# Editing an antibody Fv against Flagella cluster protein

The target was Flagella cluster protein: METLGDGDGPIDVHDYRHGLKLLKETRETSHWANKRGYACPACGKPFEQLFISEKTDNTFTPSSVTPFCIRHEPDRILMFRH

The starting antibody Fv, numbered sequentially along each chain, was: VH: QVQLVQSGAEVKKPGSSVKVSCKASGYTITGYEMHWVRQAPGQGLEWIGYIYAKHGYIEYNQKFKDKATITADESTNTAYMELSSLRSEDTAVYYCARESYSDSYWGQGTLVTVSS VL: DIQMTQSPSTLSASVGDRVTITCSASSSIIGVHWYQQKPGKAPKLLIYTTDNLASGVPARFSGSGSGTEFTLTISSLQPDDFATYYCHQDFTPHSTFGQGTKVEVK

Folding the sequences together gives this model.
């Protein structure tokens, strides 16, 4: 099972496009499906969807009780929905 | 503007091979999956496989893993699909298609006819 | 692999009819895309990710569904809509197409 990212630096989703499917994008955000079952770099478990945002403020409305993980990078956040 | 231009129609004898090209413009092919799809006369669309050349990933439909070989050449921004041991049932239009989100990126199709 | 089964295989309809085509997946998937294809042409994207209308596609086309069952609807069939329609999924490593539904003149 491959973990998304190398652990050291910002994750480049283009390194993983063979396993991530773009669902939606705006100028500052993108949503991705996890086609290949990559492991979340925060918790080590496979995630279902990845949200990436360059926005300062983000609002999330939980739709389930399943956990999510947040990775904070210098210019953006990554939110892994499980 | 993304564009995919395929090589011209081919007429081949059984047992031979053919290599279809798909030249991309408007983007760099190594950063996106390039898929191949076939359509036999009067039949539906059938997924063959894809290449993600940046990391050397290739996936095949199990039906085609011994028939098709998918490659890419970054220097010419061109993807290729080679079909081996051609038989009459391989007669079809072959399409290349880039992975897409809200738009459609298909080549014009390449007719490969296999006849004795 | 995810198998995609369309129904019906062929549909005879008249201009003005409401047309519904269904697509069943062998297991739950995030969504489907719908393509229109006319003879001698590459497929044209109509609907992406179940219910999003592609650019330039008339509003009479719509999509719906979730899980394993998805539909394409044409609210009022036009002469330009006689074609073959395919559902497609690429949310798993192996992309799959439905077998197609031909919409022809009644």
């Amino acid at each position: 099972m491959e973990t998304l990212g190398d652990g050291d630096g910002p994750i480049d989703v283009h390194d993983y496009r063979h396993g991530l499917k773009l669902l939606k994008e705006t100028r500052e955000t993108s949503h991705w499906a996890n086609k290949r079952g990559y492991a979340c770099p925060a918790c080590g478990k496979p995630f279902e969807q990845l949200f990436i945002s360059e926005k300062t403020d983000n609002t999330f409305t939980p739709s389930s009780v399943t956990p999510f993980c947040i990775r904070h990078e210098p210019d953006r956040i990554l939110m892994f929905r499980h | 503007q993304v564009q995919l231009v395929q090589s011209g129609a081919e007429v081949k004898k059984p047992g031979s091979s053919v290599k279809v090209s798909c030249k991309a413009s408007g983007y760099t092919i190594t950063g996106y999956e390039m898929h191949w799809v076939r359509q036999a006369p009067g039949q539906g669309l059938e997924w063959i496989g894809y290449i993600y050349a940046k990391h050397g990933y290739i996936e095949y439909n199990q039906k085609f893993k011994d028939k098709a070989t998918i490659t890419a050449d970054e220097s010419t921004n061109t993807a290729y699909m080679e079909l081996s041991s051609l038989r009459s049932e391989d007669t079809a239009v072959y399409y290349c298609a880039r992975e897409s989100y809200s738009d459609s990126y298909w080549g014009q199709g390449t007719l490969v006819t296999v006849s004795s | 692999d995810i198998q995609m089964t369309q129904s019906p295989s062929t549909l005879s309809a008249s201009v003005g009819d409401r047309v519904t085509i269904t697509c069943s997946a062998s297991s739950s998937i995030i969504g489907v895309h719908w393509y229109q294809q006319k003879p001698g042409k590459a497929p044209k994207l109509l609907i992406y990710t179940t219910d999003n209308l592609a650019s330039g596609v008339p509003a009479r086309f719509s999509g719906s569904g979730s899980g394993t069952e998805f539909t394409l609807t044409i609210s009022s069939l036009q002469p330009d809509d006689f074609a073959t329609y395919y559902c497609h999924q690429d949310f798993t490593p192996h992309s799959t197409f439905g077998q197609g539904t031909k919409v022809e003149v009644k």

All structures and binding changes here were predicted by a computational model, not measured.

## Step 1: heavy-chain K54->G and I58->V

Where heavy-chain K54->G and I58->V were made, predicted affinity climbed. Both lay in CDR-H2, where K54 had only grazed the target's H14 and I58 had no steady contact. Neither replacement engaged the target, so any benefit was probably indirect, perhaps a resettling of the loop. Nearby, heavy-chain H55 gained a hydrogen bond to the target's H18, while heavy-chain Y50 lost one to R36. The variant became the template, the design on which further edits were made.

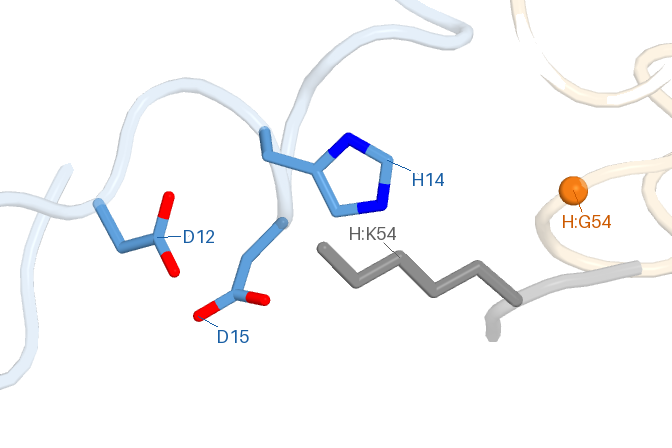
Heavy-chain K54->G near the target's D12, H14 and D15, with the old side chain gray, the new one orange and target residues blue. Dashes in these pictures mark polar contacts in a single prediction; only those that persist from model to model count as bonds in the text.

## Step 2: heavy-chain Y101->P

With heavy-chain Y101->P in place, predicted binding fell. The CDR-H3 tyrosine had lain against the target's strand residues L22, L23 and K24, whereas proline reached only the leucines. Heavy-chain S100 also lost its backbone hydrogen bond to the target's K21, suggesting that proline's constrained backbone disturbed its neighbour. The template kept Y101.

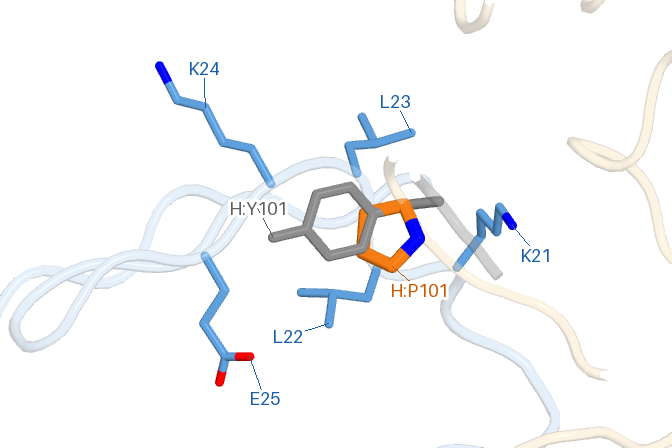
Heavy-chain Y101->P beside the target's K21 through E25.

## Step 3: heavy-chain Y57->L

For binding to the target, heavy-chain Y57->L was predicted to be detrimental. In CDR-H2, tyrosine had spanned the target's H18 and R36, but the shorter leucine touched only H18. Heavy-chain H55 also lost its hydrogen bonds to the target's H18 and the backbone of H14. In this setting, the ring may have both reached R36 and steadied H55. The edit was dropped.

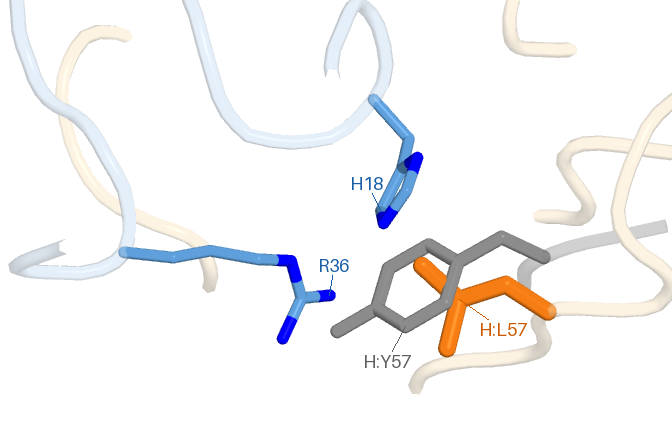
Heavy-chain Y57->L with the target's H18 and R36.

## Step 4: heavy-chain Y50->W, H55->K and Y101->P

With heavy-chain Y50->W, H55->K and Y101->P installed, the Fv was predicted to be a superior binder. In CDR-H2, W50 traded a hydrogen bond to the backbone of the target's H18 for broad packing against R17 and H18. K55 gave up histidine's hydrogen bonds but formed salt bridges with the target's D12 and D15, a natural match for lysine's positive charge. P101 this time covered L22, L23 and K24.

Elsewhere, heavy-chain Y32 gained a hydrogen bond to the target's E25, and heavy-chain E33 left K35 to lie against R17. Heavy-chain Y57 let go of R36. No single edit could take the credit, and all three entered the template.

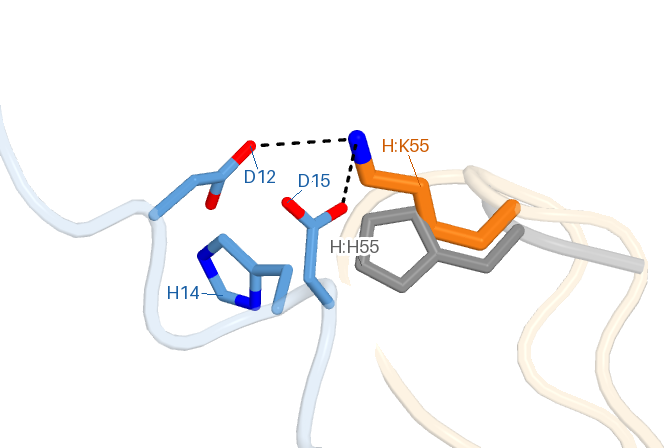
Heavy-chain H55->K with the target's D12, H14 and D15, the old binder laid onto the new pose.

## Step 5: heavy-chain Y52->A and Y57->D

The predicted affinity of the heavy-chain Y52->A, Y57->D variant came out far behind the template's. Y52 had hydrogen-bonded to the target's H14 and rested against H14 and R17, while Y57 had covered D15 and H18. Both small replacements merely brushed the target, and heavy-chain E33 and W50 stopped packing against R17. Removing both rings probably hollowed out this patch, and aspartate may also have been unwelcome near the target's D15. Neither edit was kept.

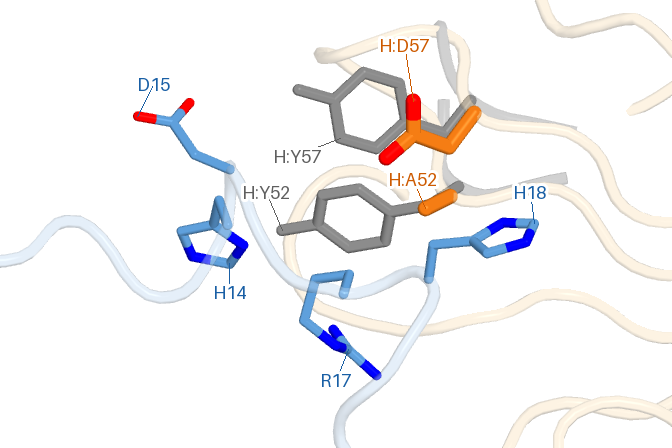
Heavy-chain Y52->A and Y57->D with the target's H14, D15, R17 and H18.

## Step 6: heavy-chain Y32->D and P101->M

Where heavy-chain Y32->D and P101->M were made, predicted affinity dropped steeply. Methionine covered the same strand residues as proline. In CDR-H1, however, D32 abandoned tyrosine's contact with the target's E25 and paired with R17, while heavy-chain E99 lost its own salt bridge to that arginine. The new acid may have competed for a partner already taken, though its effect was not isolated. The template stood.

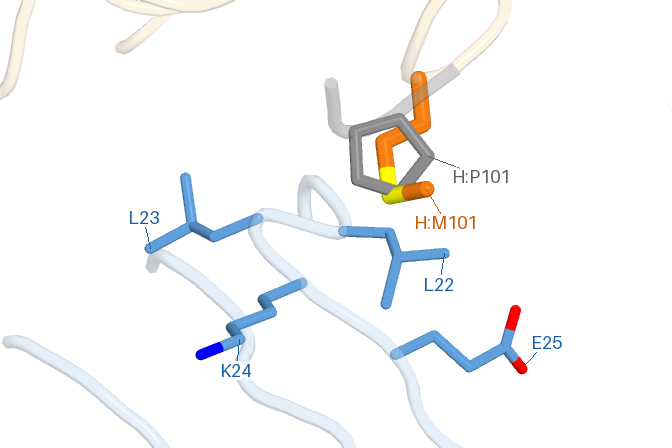
Heavy-chain P101->M against the target's L22, L23, K24 and E25.

## Step 7: heavy-chain Y52->R, light-chain F91->Y and T92->V

With heavy-chain Y52->R and light-chain F91->Y and T92->V in place, predicted binding fell sharply. In CDR-L3, F91 had rested on the target's K21 and L23, and T92 had skimmed K35. The variant could not be placed reliably, so its contacts offered no explanation. Arginine at 52, beside the target's R17, might have brought like charges together. The edits were discarded.

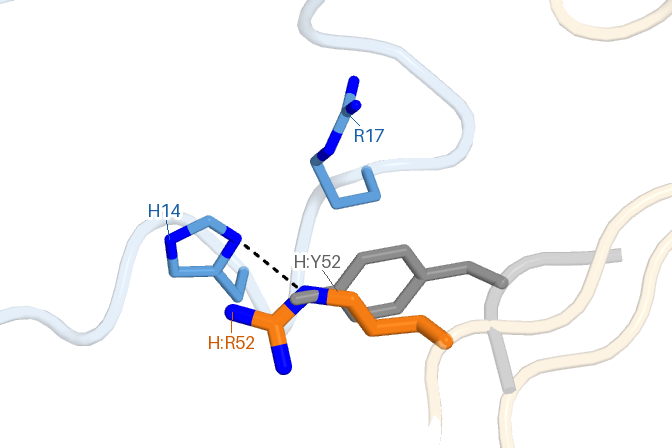
Heavy-chain Y52->R with the target's H14 and R17.

## Step 8: heavy-chain Y52->L, E99->Q and P101->I

For binding, heavy-chain Y52->L, E99->Q and P101->I were together predicted to be strongly detrimental. L52 touched the target's H18 instead of H14 and R17, and had no hydroxyl for hydrogen bonding. In CDR-H3, neutral Q99 lost the salt bridge to R17, and I101 reached L22 and L23 but not K24. Heavy-chain Y32 also left the target's E25. A looser hold around R17 was a plausible cause, and the template was unchanged.

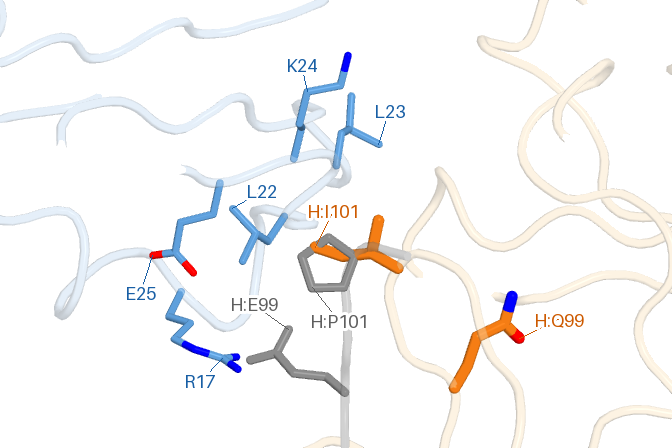
Heavy-chain P101->I and E99->Q with the target's R17 and L22 through E25.

## Step 9: heavy-chain Y57->R and P101->A

With heavy-chain Y57->R and P101->A installed, the Fv was predicted to be a far inferior binder. The edits replaced the ring lying over the target's D15 and H18 and shrank the residue facing L22 through K24. No trustworthy pose emerged, leaving the cause open. Neither edit went forward.

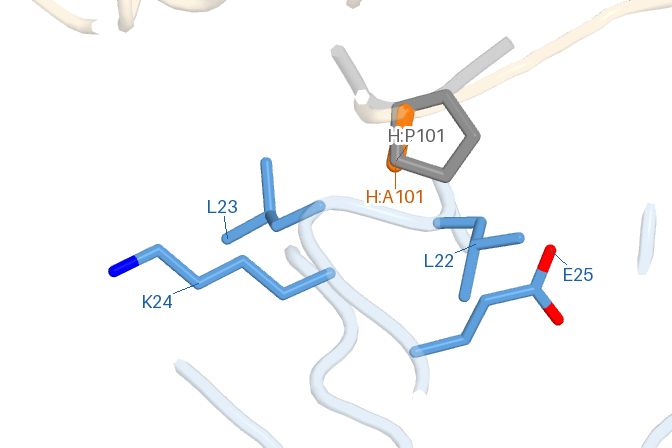
Heavy-chain P101->A beside the target's L22, L23, K24 and E25.

## Step 10: heavy-chain Y57->L

The predicted affinity of the heavy-chain Y57->L variant came out ahead of the template's. Leucine preserved tyrosine's packing against the target's D15 and H18, while heavy-chain K55 gained packing against D15 and heavy-chain E59 against H18.

The same edit had lowered predicted binding in step 3, but its surroundings had since changed. Tyrosine no longer reached the target's R36, and there was no heavy-chain H55 to support. With those jobs gone, a smaller side chain may have let its neighbours settle closer. L57 joined the template.

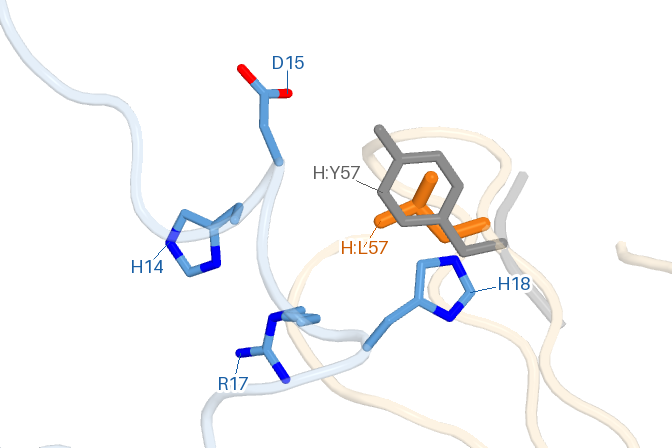
Heavy-chain Y57->L with the target's H14, D15, R17 and H18.

## Step 11: heavy-chain I29->F

Where heavy-chain I29->F was made, predicted affinity was essentially preserved. Neither side chain at this CDR-H1 position made steady contact with the target, which probably explained the indifference. The template kept I29.

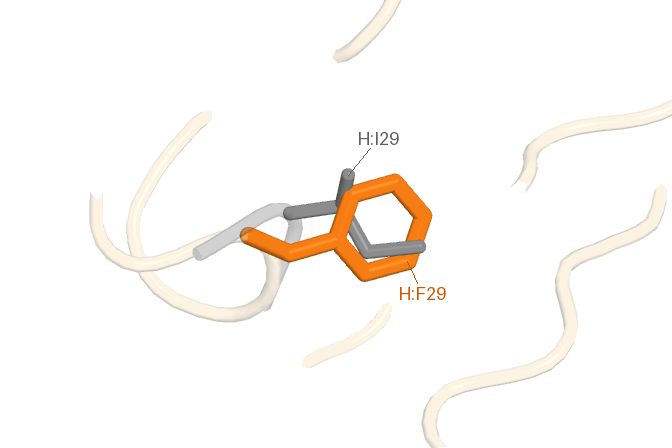
Heavy-chain I29->F, with no target residue close enough to be drawn.

## Step 12: heavy-chain L57->I, E59->R and E99->H

With heavy-chain L57->I, E59->R and E99->H in place, predicted binding plunged. L57 had covered the target's D15 and H18, E59 in CDR-H2 had hydrogen-bonded to H18, and E99 had paired with R17. The new pose was too uncertain to read. Removing both acids and adding an arginine plausibly clashed with a surface carrying R17 and R36. The edits were rejected.

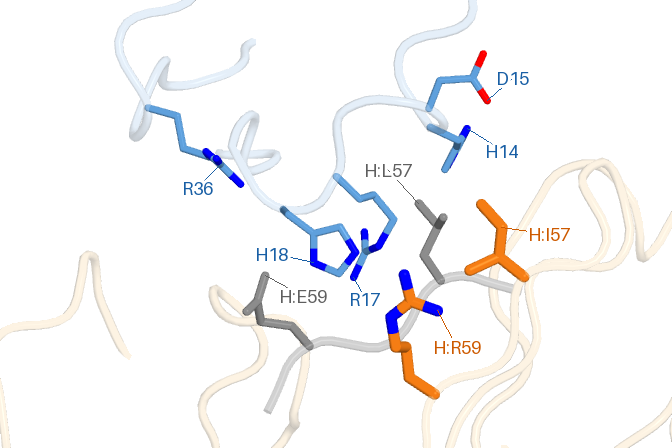
Heavy-chain L57->I and E59->R with the target's H14, D15, R17, H18 and R36.

## Step 13: heavy-chain I29->F and light-chain I30->L

For binding, heavy-chain I29->F with light-chain I30->L was predicted to be about neutral. Position 29 again made no steady contact, and in CDR-L1 leucine only grazed the target's A33, as isoleucine had. A swap of similar hydrophobic residues at the rim apparently mattered little. The template stayed as it was.

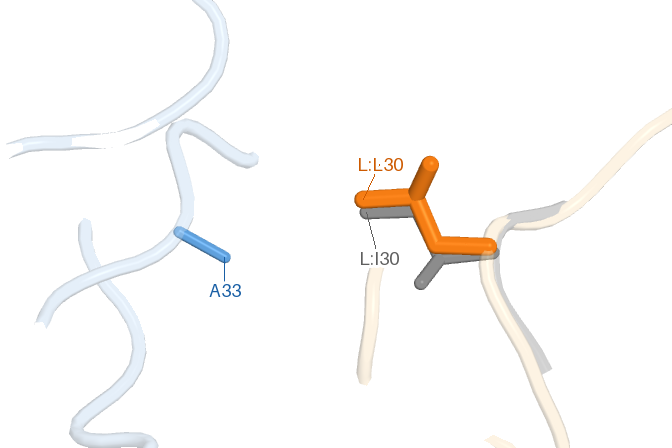
Light-chain I30->L near the target's A33.

## Step 14: heavy-chain K55->R

With heavy-chain K55->R installed, the Fv was predicted to be an inferior binder. Arginine retained the salt bridges to the target's D12 and D15 but no longer packed against D15. Farther away, heavy-chain Y32 lost the target's E25, and heavy-chain E33 stopped packing against R17. Charge alone seemed insufficient: the bulkier tip may have nudged the Fv out of its close fit. K55 remained.

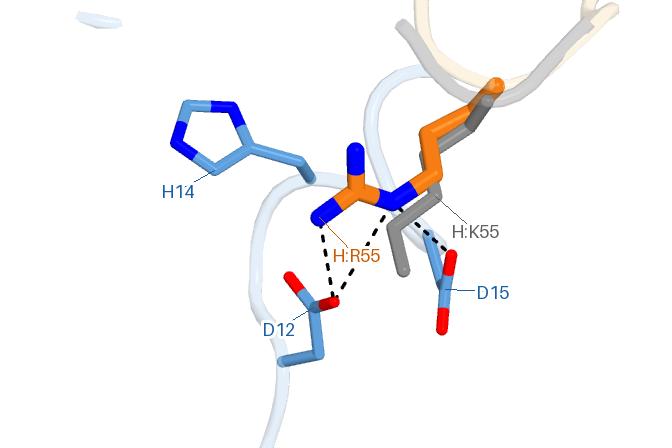
Heavy-chain K55->R with the target's D12, H14 and D15.

## Step 15: heavy-chain Y52->W and E99->L, light-chain F91->Q

The predicted affinity of the variant with heavy-chain Y52->W and E99->L and light-chain F91->Q came out far behind the template's. The edits enlarged the ring against the target's H14 and R17, removed an acidic partner of R17, and put a polar side chain where phenylalanine had lain on K21. Without a dependable pose, the blame could not be apportioned. None was adopted.

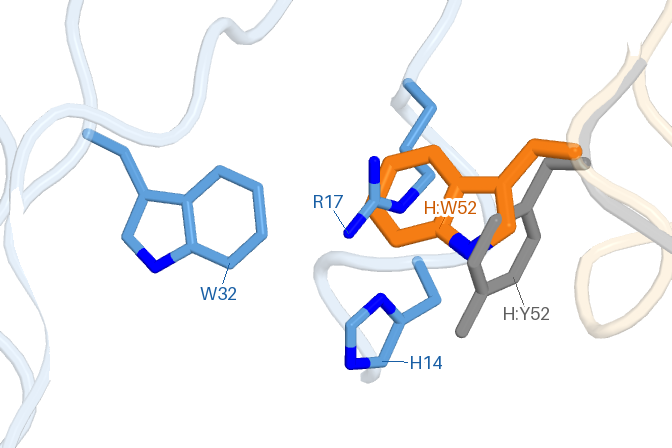
Heavy-chain Y52->W with the target's H14, R17 and W32, the variant laid onto the earlier design's pose.

## Step 16: heavy-chain Y32->F and E59->Y, light-chain D90->N

Where heavy-chain Y32->F and E59->Y and light-chain D90->N were made, predicted affinity sank a long way. F32, lacking the hydroxyl, lost hold of the target's E25. Y59 and, in CDR-L3, N90 still touched the target's H18 and K21 respectively, but without the former hydrogen bond and salt bridge. Heavy-chain E99 also lost its bridge to R17. Packing apparently could not replace these polar links, and the template was retained.

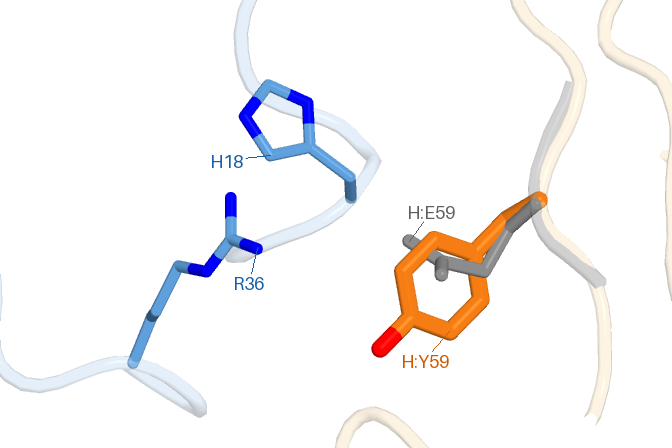
Heavy-chain E59->Y with the target's H18 and R36.

## Step 17: heavy-chain E33->I

With heavy-chain E33->I in place, predicted binding fell. In CDR-H1, glutamate had both packed against the target's R17 and formed a salt bridge with it, and isoleucine kept only the packing. Heavy-chain K55 also lost some contact with the target's D15. As a lone edit, this was the most direct evidence that an acid suited R17. E33 stayed.

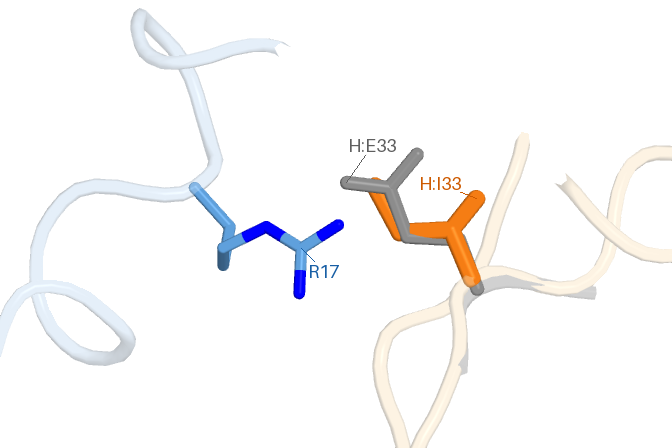
Heavy-chain E33->I against the target's R17.

## Step 18: heavy-chain V58->F and P101->D

For binding, heavy-chain V58->F with P101->D was predicted to be strongly detrimental. V58 had barely reached the target's H18, and F58 made no steady contact. D101 left L22 through K24 for a salt bridge with R17, the pose shifted, and heavy-chain Y32 lost the target's E25. An acid probably suited the leucine-bearing strand poorly, although the two edits were not separated. Both were set aside.

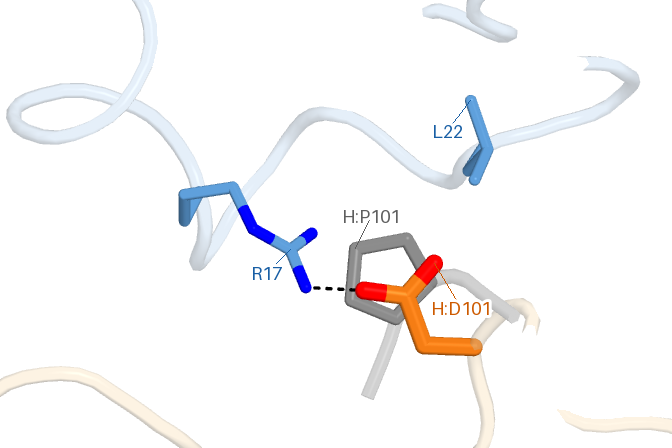
Heavy-chain P101->D with the target's R17 and L22, the old binder laid onto the new pose.

## The final design

The best design was the template from step 10: VH: QVQLVQSGAEVKKPGSSVKVSCKASGYTITGYEMHWVRQAPGQGLEWIGWIYAGKGLVEYNQKFKDKATITADESTNTAYMELSSLRSEDTAVYYCARESPSDSYWGQGTLVTVSS VL: DIQMTQSPSTLSASVGDRVTITCSASSSIIGVHWYQQKPGKAPKLLIYTTDNLASGVPARFSGSGSGTEFTLTISSLQPDDFATYYCHQDFTPHSTFGQGTKVEVK

It carried heavy-chain Y50->W, K54->G, H55->K, Y57->L, I58->V and Y101->P, with the light chain unchanged. It was predicted to bind far better than the starting Fv, through a confidently modelled interface.

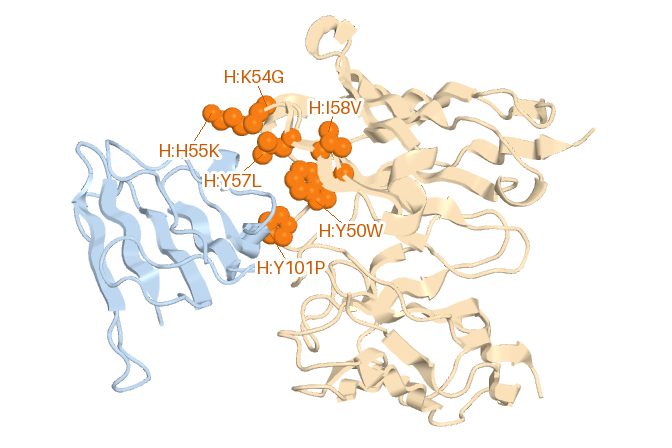
The whole final complex, with the target pale blue, the binder pale orange and side chains that differ from the start as orange spheres.

## What this target wants from a binder

The predictions favored surrounding the target's R17 with acids at heavy-chain 33 and 99 and aromatic rings at heavy-chain 50 and 52. Beside these, they favored lysine over arginine at heavy-chain 55 for the target's D12 and D15, glutamate at 59 for H18, and leucine at 57 once W50, K55 and P101 were present.

Along the target's strand, the favored arrangement had light-chain D90 and F91 at K21, nonpolar packing from heavy-chain 101 over L22 through K24, and the hydroxyl of heavy-chain Y32 at E25. Light-chain P93 rested against the target's K35 and R36. Heavy-chain 29 and light-chain 30 tolerated the hydrophobic swaps tried.

The predictions argued against removing the acids facing R17, replacing heavy-chain Y52, or adding acids at heavy-chain 32, 57 or 101, though most of that evidence came from combined edits. They also showed that an edit's value could depend on its neighbours, so contacts gained and lost elsewhere deserved as much attention as those of the edited residue.